# Reading the interface of a minibinder and an M67 metallopeptidase

The target, an M67 family metallopeptidase from an Acidobacteriota bacterium (possibly one domain of it): MEIRRAAVELMRAHARRALPHECCGLLIGDGAVIDRAVPARNLRASPDRYLIDPADHCAALRVARAAGLEVVGAYHSHPTGTLLPSEVDCREATYPEFIYAIVAPGRGRRPEVAAYRLARDAFQEIRLRVVS

The starting design, a 94-residue minibinder: MKSKKEKEVLEFRKILENAINQPEKQFEGDPERLKEYAPIRKELKKMLEILSEYDKKLLSLLSSGSLSEEGEEEELDRFFDFWEDELKERLSKQ

Predicted structure:
């Protein structure tokens, strides 16, 4: 799975602005490439949980349609800096077909983002390659 | 087999259903959060009731093949414009 550098940078900047809370948003792409990220309001206002505002999810569908792409997943941040999914993240993943990306707010650290798919009862990590 | 446009309409219904149902599970054991979310959940339930007639009509129209490609896009644009505006208005008051 590929992801554009600009999408990673947007997610990390969003994660920093939301501190000490988790940020979240939608991923737009075509199944092979995550083309962009669309920020969303987090209805939970929490450092360890998120709930994407459904109005922003609807807006992301419209962005995807306008670009000839799809909503392929969601992202959220961990203020702690871990890229590992929590038990809550796994339990509350709603869309079995989504890519779930986790981003950290820190600077200059690698890896910057990790991605997962829901496989049966747990997240399975997807290999991401950042592209221009 | 459902078209891409039909799948998009159904995805919107799923977004509302999840926003109604997921917080009950996610906030289990946190009565303050449940109370805080209750007004949002109530508005979403009203919207889902209204939606259930509109999305059936649109899905029937899309499946019939009676519209041109441009006509289908126009109906989808009107559908999502209306519901995005309703979501923003109703949730902004909470």

The site centers on a helical stretch of the target running from Pro54 to Arg65, flanked by loops that carry Arg44, Thr94 and Tyr95. The binder's first helix lies against this stretch and reaches the loops, while its third helix presents acidic and nonpolar side chains to target Arg62 and Arg65.

None of these binders has been made or assayed; structures and outcomes alike are predictions. Each variant carries one mutation in the binder and is compared with the parent sequence, the best design up to that point.

## 1. What does leucine in place of Phe80 do?

Prediction: The variant scores level with the parent sequence, which is kept.

Phe80 rests against target Arg62 and Arg65, whereas leucine reaches only Arg62. Binder Asp81 also settles against that arginine. A smaller nonpolar side chain appears sufficient here.

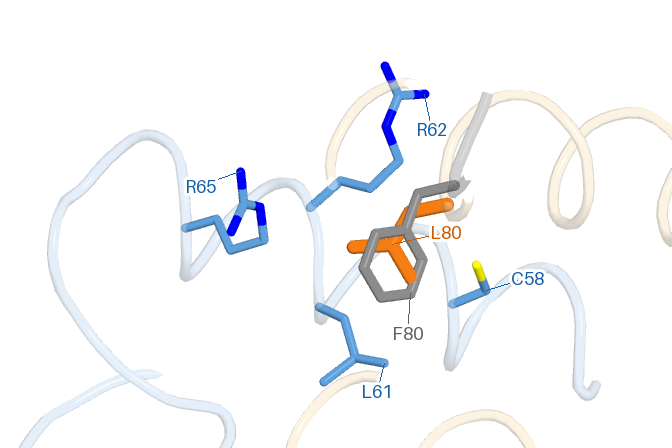
Leucine (orange) in place of binder Phe80 (gray), with target Cys58, Leu61, Arg62 and Arg65 in blue. Dashes in these pictures mark polar contacts in a single prediction; the text counts only contacts that most of the models share.

## 2. How does glutamate in place of Lys14 fare?

Prediction: There is no real change in silico, and lysine stays.

Both side chains lie against target Tyr95, and the variant adds packing elsewhere, on target Cys58 and Thr94. Since the charge can be reversed, the contact probably relies on the carbon stem that both residues offer.

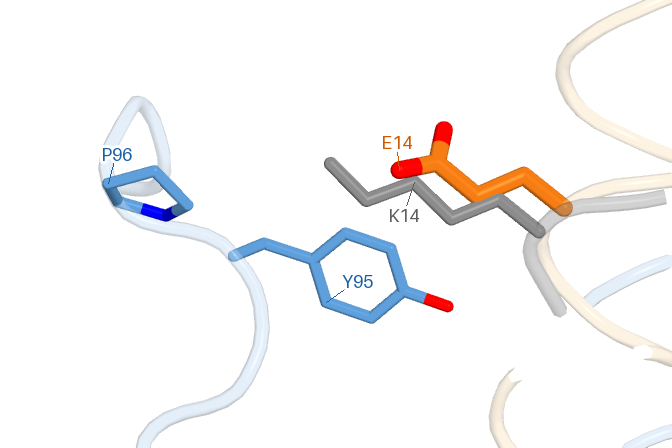
Glutamate in place of Lys14, beside target Tyr95 and Pro96.

## 3. What follows from tyrosine in place of Phe27?

Prediction: The two designs come out about even, so phenylalanine remains.

Tyrosine preserves the ring's contact with target Arg44 and adds a hydrogen bond to it, while packing elsewhere is both gained and lost. A new hydrogen bond often replaces one with water, which may explain the lack of benefit.

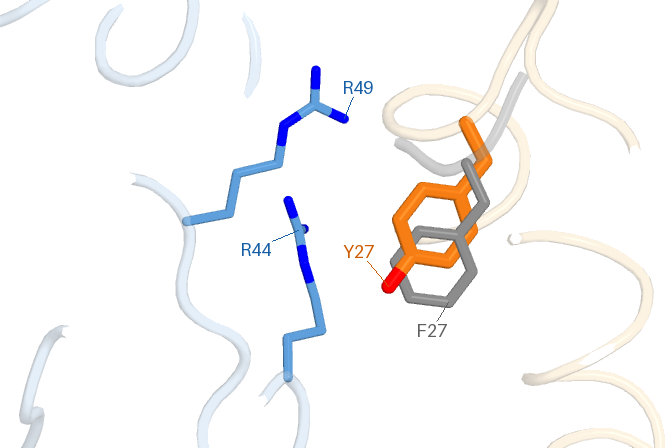
Tyrosine in place of Phe27, with target Arg44 and Arg49.

## 4. What happens with lysine in place of Gln26?

Prediction: This variant underperforms in silico and is set aside.

Gln26 makes a backbone hydrogen bond with target Arg44 and leans on target Glu92. The variant cannot be placed reliably on the target, so its contacts are unknown. A positive charge near that arginine could be unfavorable, but this is conjecture.

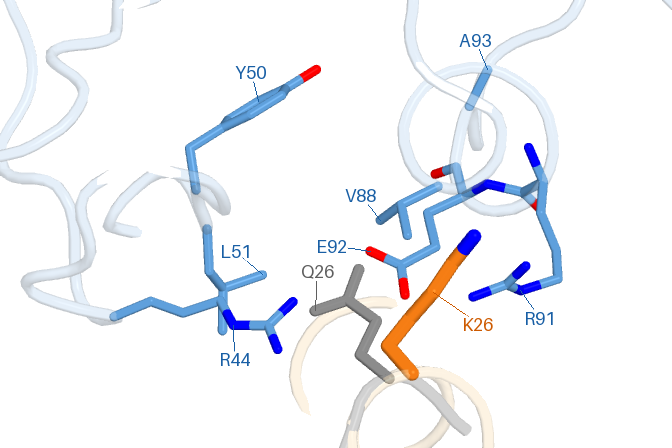
Lysine in place of Gln26, overlaid on the parent sequence's pose, with target Arg44, Tyr50, Arg91 and Glu92.

## 5. Does arginine in place of Gln22 matter?

Prediction: It scores about the same, leaving the parent sequence unchanged.

Glutamine only grazes target Thr94, and arginine makes fuller contact. However, binder Lys14 leaves target Tyr95, and binder Arg33 approaches the similarly charged target Arg49. The gains and losses may cancel.

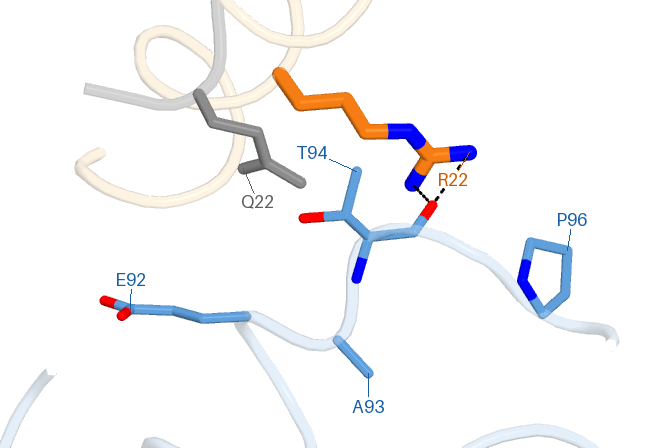
Arginine in place of Gln22, near target Glu92, Ala93, Thr94 and Pro96.

## 6. How does methionine in place of Leu76 compare?

Prediction: Methionine comes out ahead, and this variant becomes the parent sequence.

Both residues press against target Arg65, but the unbranched, flexible methionine may follow the arginine's long stem more easily. Farther away, binder Gln22 and Pro23 gain contacts with target Thr94 and Leu51, although binder Arg33 nears target Arg44. Some of the benefit could therefore come from how the whole binder sits.

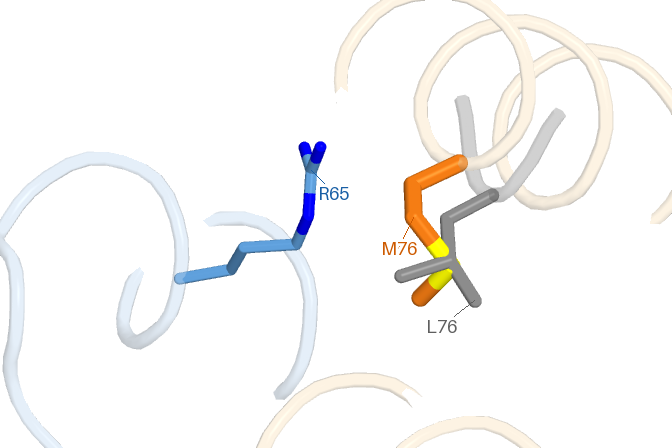
Methionine in place of Leu76, beside target Arg65.

## 7. What does glutamate in place of Lys4 do?

Prediction: The variant scores below the parent sequence, so Lys4 stays.

Lysine skims target Gly68, Leu69 and Glu70. The mutation puts a negative charge beside that glutamate, and packing on target Leu51, Pro54 and Leu61 is reduced. Repulsion is a likely cause, apparently outweighing a new hydrogen bond from binder Gln26 to target Glu92.

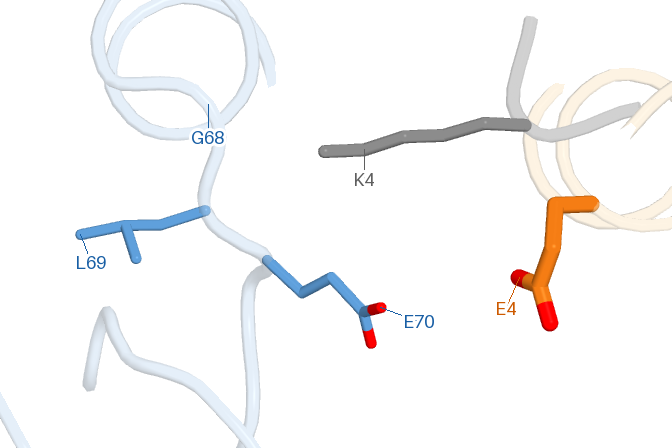
Glutamate in place of Lys4, with target Gly68, Leu69 and Glu70.

## 8. What comes of valine in place of Ile15?

Prediction: Valine outperforms isoleucine in silico and is carried forward with Met76.

Isoleucine touches target Pro54, His57 and Leu61. Valine, one carbon smaller, keeps the first two and gives up the third. No new contact explains the gain, though the larger side chain may have been crowding the target's helix.

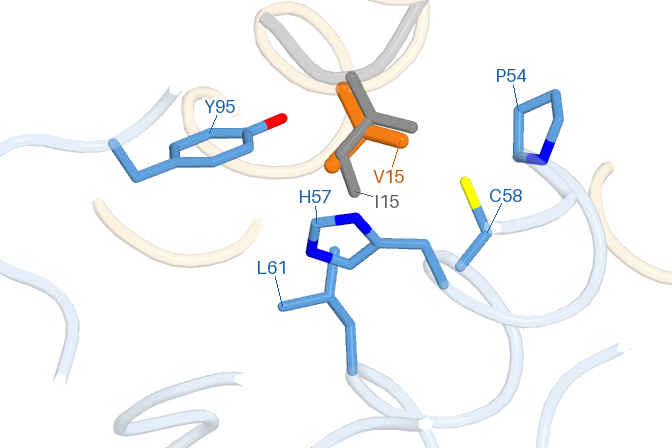
Valine in place of Ile15, among target Pro54, His57, Cys58, Leu61 and Tyr95.

## 9. And glutamate in place of Val15?

Prediction: The variant comes out far behind, and valine is retained.

Glutamate still meets target His57 but loses target Pro54. Although some packing appears elsewhere, binder Glu8, Glu11 and Asn18 lose theirs on target Arg65, Leu61 and Thr94, respectively. A longer, charged side chain probably fits this partly nonpolar spot poorly, since taking water away from a carboxylate is costly.

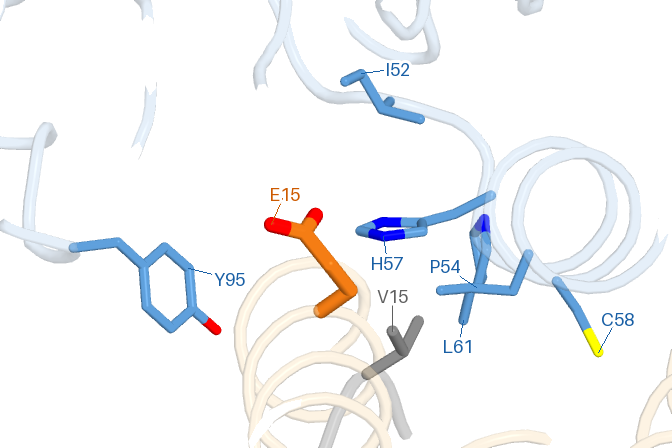
Glutamate in place of Val15, among target Pro54, His57, Leu61 and Tyr95.

## 10. How does glutamine in place of Asn18 fare?

Prediction: It scores below the parent sequence and is dropped.

Asn18 lies against target Thr94 and Tyr95 and forms a hydrogen bond with the tyrosine. Glutamine keeps only the threonine contact. The amide group is the same, so the extra carbon likely carries it out of position along this loop.

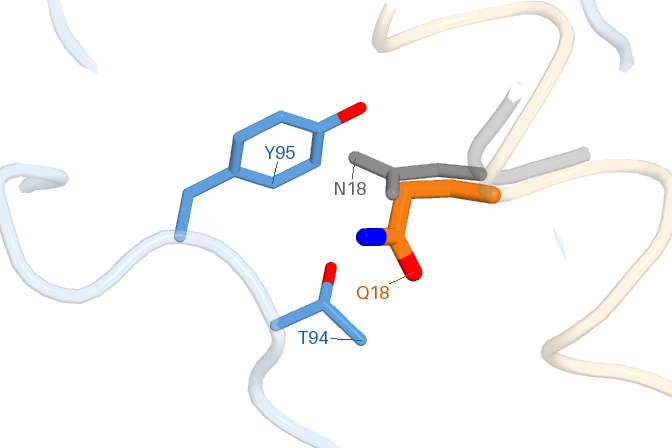
Glutamine in place of Asn18, beside target Thr94 and Tyr95.

## 11. What happens with arginine in place of Glu8?

Prediction: Neither design comes out clearly ahead, and Glu8 remains.

Like glutamate, arginine lies along target Arg65. It adds a hydrogen bond to the backbone of target Leu69 and a salt bridge with target Glu70. These gains may be offset as binder Met76 loses target Arg65 and binder Glu11 nears the negative charge of target Glu70.

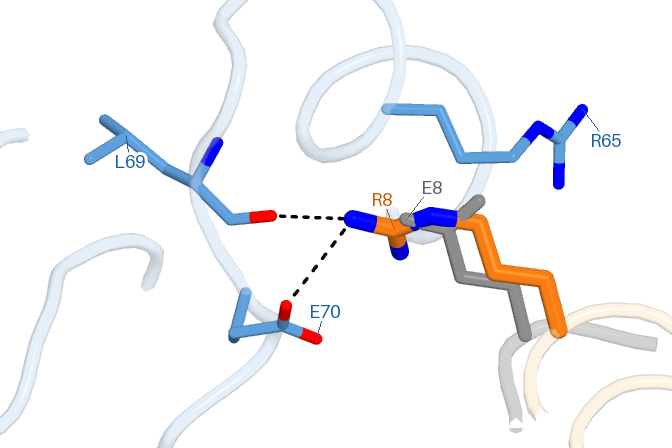
Arginine in place of Glu8, with target Arg65, Leu69 and Glu70.

## 12. Does lysine in place of Leu87 matter?

Prediction: The result is roughly a tie, so leucine is kept.

Leu87 covers target Ala55 and Cys58, while lysine touches only the alanine. Some packing elsewhere disappears, and binder Gln22 gains a hydrogen bond to target Thr94. Lysine's carbon stem may stand in for part of the leucine.

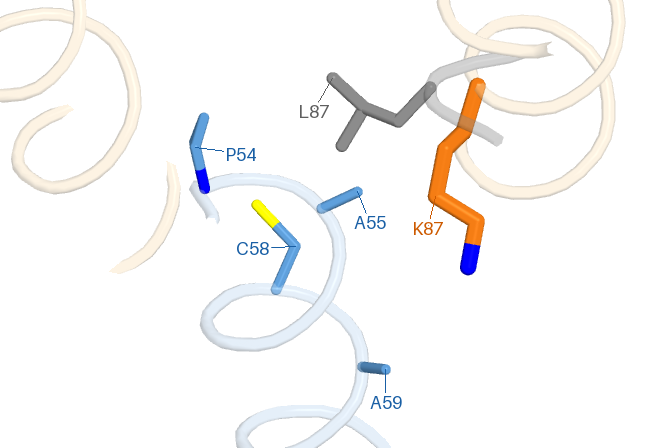
Lysine in place of Leu87, near target Pro54, Ala55, Cys58 and Ala59.

## 13. What does serine in place of Val15 do?

Prediction: Serine scores far above valine, giving a new parent sequence that also retains Met76.

Serine lets go of target Pro54, stays against target His57 and gains a backbone hydrogen bond with target Tyr95. Its neighbors adjust as well. Binder Glu11 trades packing on target Leu61 for a hydrogen bond to target His57, and binder Lys4 and Glu8 reach target Glu70 and Leu61. Binder Asn18 loses its hydrogen bond to target Tyr95, and binder Gln22 leaves target Thr94.

The results improve from isoleucine to valine to serine and fall sharply with glutamate. This suggests that a small, uncharged residue lets the first helix settle into a better arrangement.

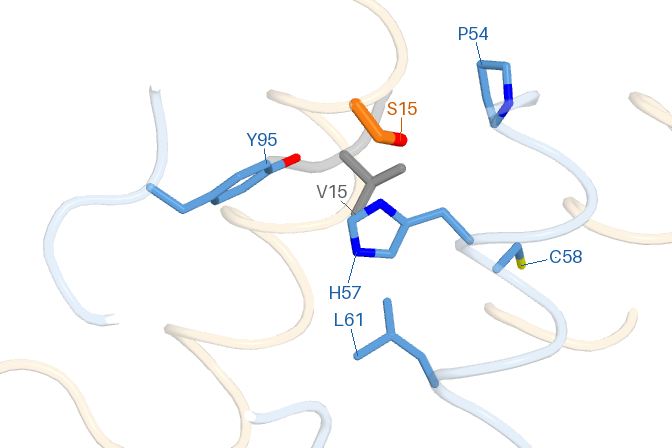
Serine in place of Val15, among target Pro54, His57, Cys58, Leu61 and Tyr95.

## 14. How does arginine in place of Lys14 compare?

Prediction: The variant holds level in silico and is not adopted.

Both residues form a hydrogen bond to the backbone of target Thr94 and rest against target Thr94 and Tyr95. Only a contact between binder Gln26 and target Arg49 is lost. Either long side chain seems able to do this job.

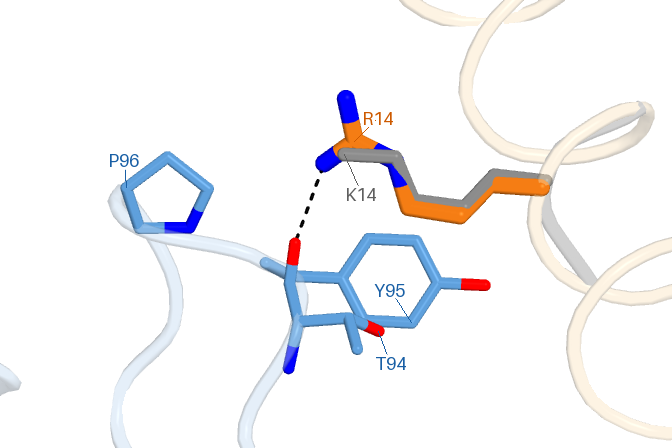
Arginine in place of Lys14, beside target Thr94, Tyr95 and Pro96.

## 15. What follows from glutamate in place of Met76?

Prediction: Glutamate underperforms by a wide margin, and methionine stays.

The new residue still lies against target Arg65 and even forms a salt bridge with it. But binder Glu8, Glu73 and Asp77 already pair with that arginine, so another acid may crowd like charges while removing nonpolar cover. The first helix also changes, with binder Lys14 losing its hydrogen bond to target Thr94 as other contacts form. An added salt bridge has to be judged together with its surroundings.

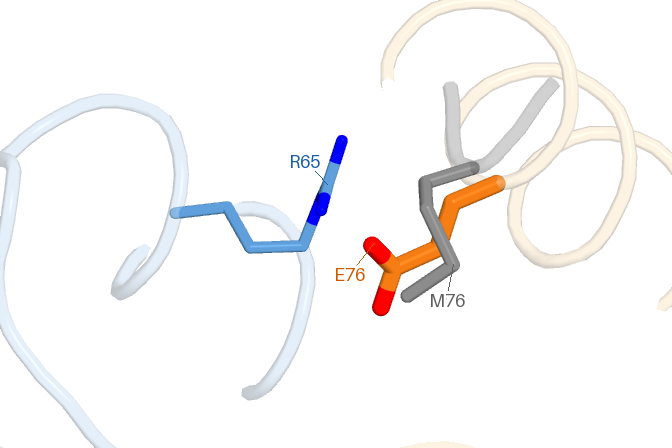
Glutamate in place of Met76, beside target Arg65.

## 16. What comes of tyrosine in place of Glu73?

Prediction: The variant comes out behind, so Glu73 is kept.

The backbone hydrogen bond with target Arg65 survives, but the salt bridge gives way to ring packing. New contacts from binder Phe12 and Ser15 to target Pro54 and His57 do not make up the difference. At this position, the charge pair seems to be worth more than an aromatic surface.

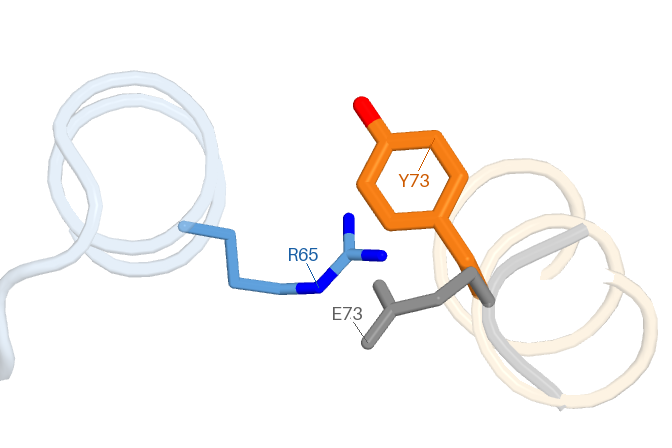
Tyrosine in place of Glu73, with target Arg65.

## 17. How does leucine in place of Glu84 fare?

Prediction: It scores on a par with the parent sequence, which stands.

Glu84 lies across target Cys58, Ala59 and Arg62 and forms a salt bridge with the arginine. Leucine loses the bridge, keeps the packing and extends it to target Ala55. Added nonpolar contact plausibly compensates for the missing charge.

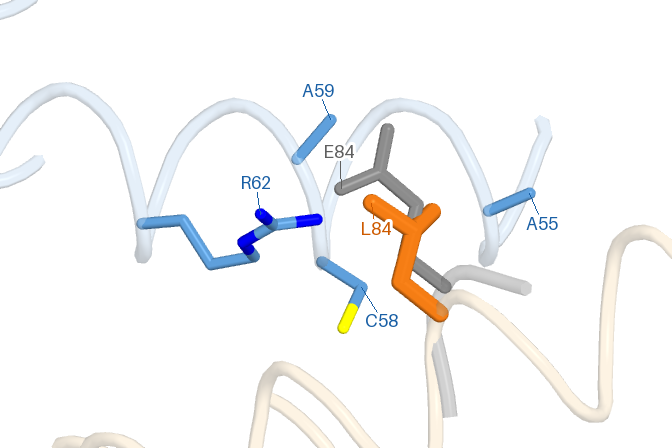
Leucine in place of Glu84, near target Ala55, Cys58, Ala59 and Arg62.

## 18. What happens with glutamine in place of Glu11?

Prediction: Little separates the two in silico, and glutamate remains.

Both nestle among target His57, Val71, Tyr95 and Phe98, with a hydrogen bond to the histidine and a backbone hydrogen bond with the tyrosine. Glutamine adds another to the backbone of target Val71. Shape and hydrogen bonding appear to count for more here than charge.

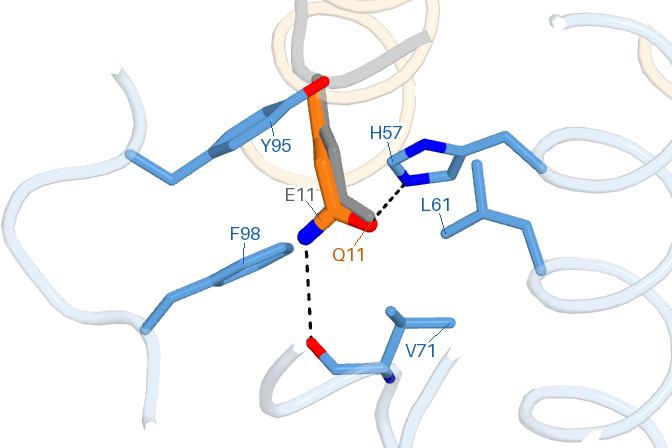
Glutamine in place of Glu11, among target His57, Leu61, Val71, Tyr95 and Phe98.

## 19. What does alanine in place of Glu8 do?

Prediction: The variant comes out about even and is not carried forward.

Glu8 touches target Leu61 and Arg65 and forms a salt bridge with the latter, whereas alanine merely brushes the leucine. Binder Glu11 and Gln26 each lose a contact too, but binder Lys4 gains a salt bridge with target Glu70. That new pair, or the other acids around target Arg65, may make Glu8 dispensable.

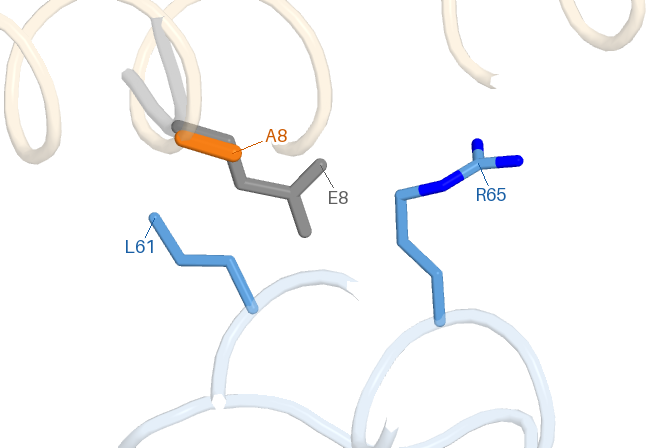
Alanine in place of Glu8, beside target Leu61 and Arg65.

## What does this target want from a binder?

The best design overall is variant 13: MKSKKEKEVLEFRKSLENAINQPEKQFEGDPERLKEYAPIRKELKKMLEILSEYDKKLLSLLSSGSLSEEGEEEEMDRFFDFWEDELKERLSKQ

It has methionine in place of Leu76 and serine in place of Ile15, the latter reached by way of valine. It comes out far ahead of the starting design in the prediction, and its interface is modelled with confidence.

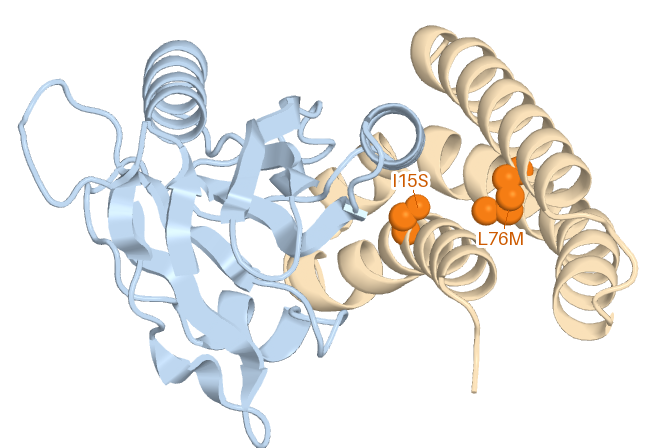
The whole final complex, with the target in pale blue, the binder in pale orange and the changed side chains, Ser15 and Met76, as orange spheres.

On the binder's first helix, the predictions favor a small, uncharged residue at position 15, facing target His57, with serine the best of those tried. Around it, they accept glutamate or glutamine at 11 and a long side chain at 14, both against target Tyr95. They prefer asparagine to glutamine at 18, and glutamine to lysine at 26, between target Arg44 and Glu92.

On the third helix, they favor surrounding target Arg65 with both charge and nonpolar surface, through an acid at binder position 73 and methionine at 76. The patch around target Arg62 is more tolerant, accepting leucine at binder position 80 or 84. Binder Asp77 and Asp81 also pair with these arginines, though no variant tests them.

The choices to avoid, according to the predictions, are above all glutamate at binder position 15 or 76, and then an acid at position 4 beside target Glu70, a longer amide at 18, lysine at 26 and an aromatic ring in place of the acid at 73.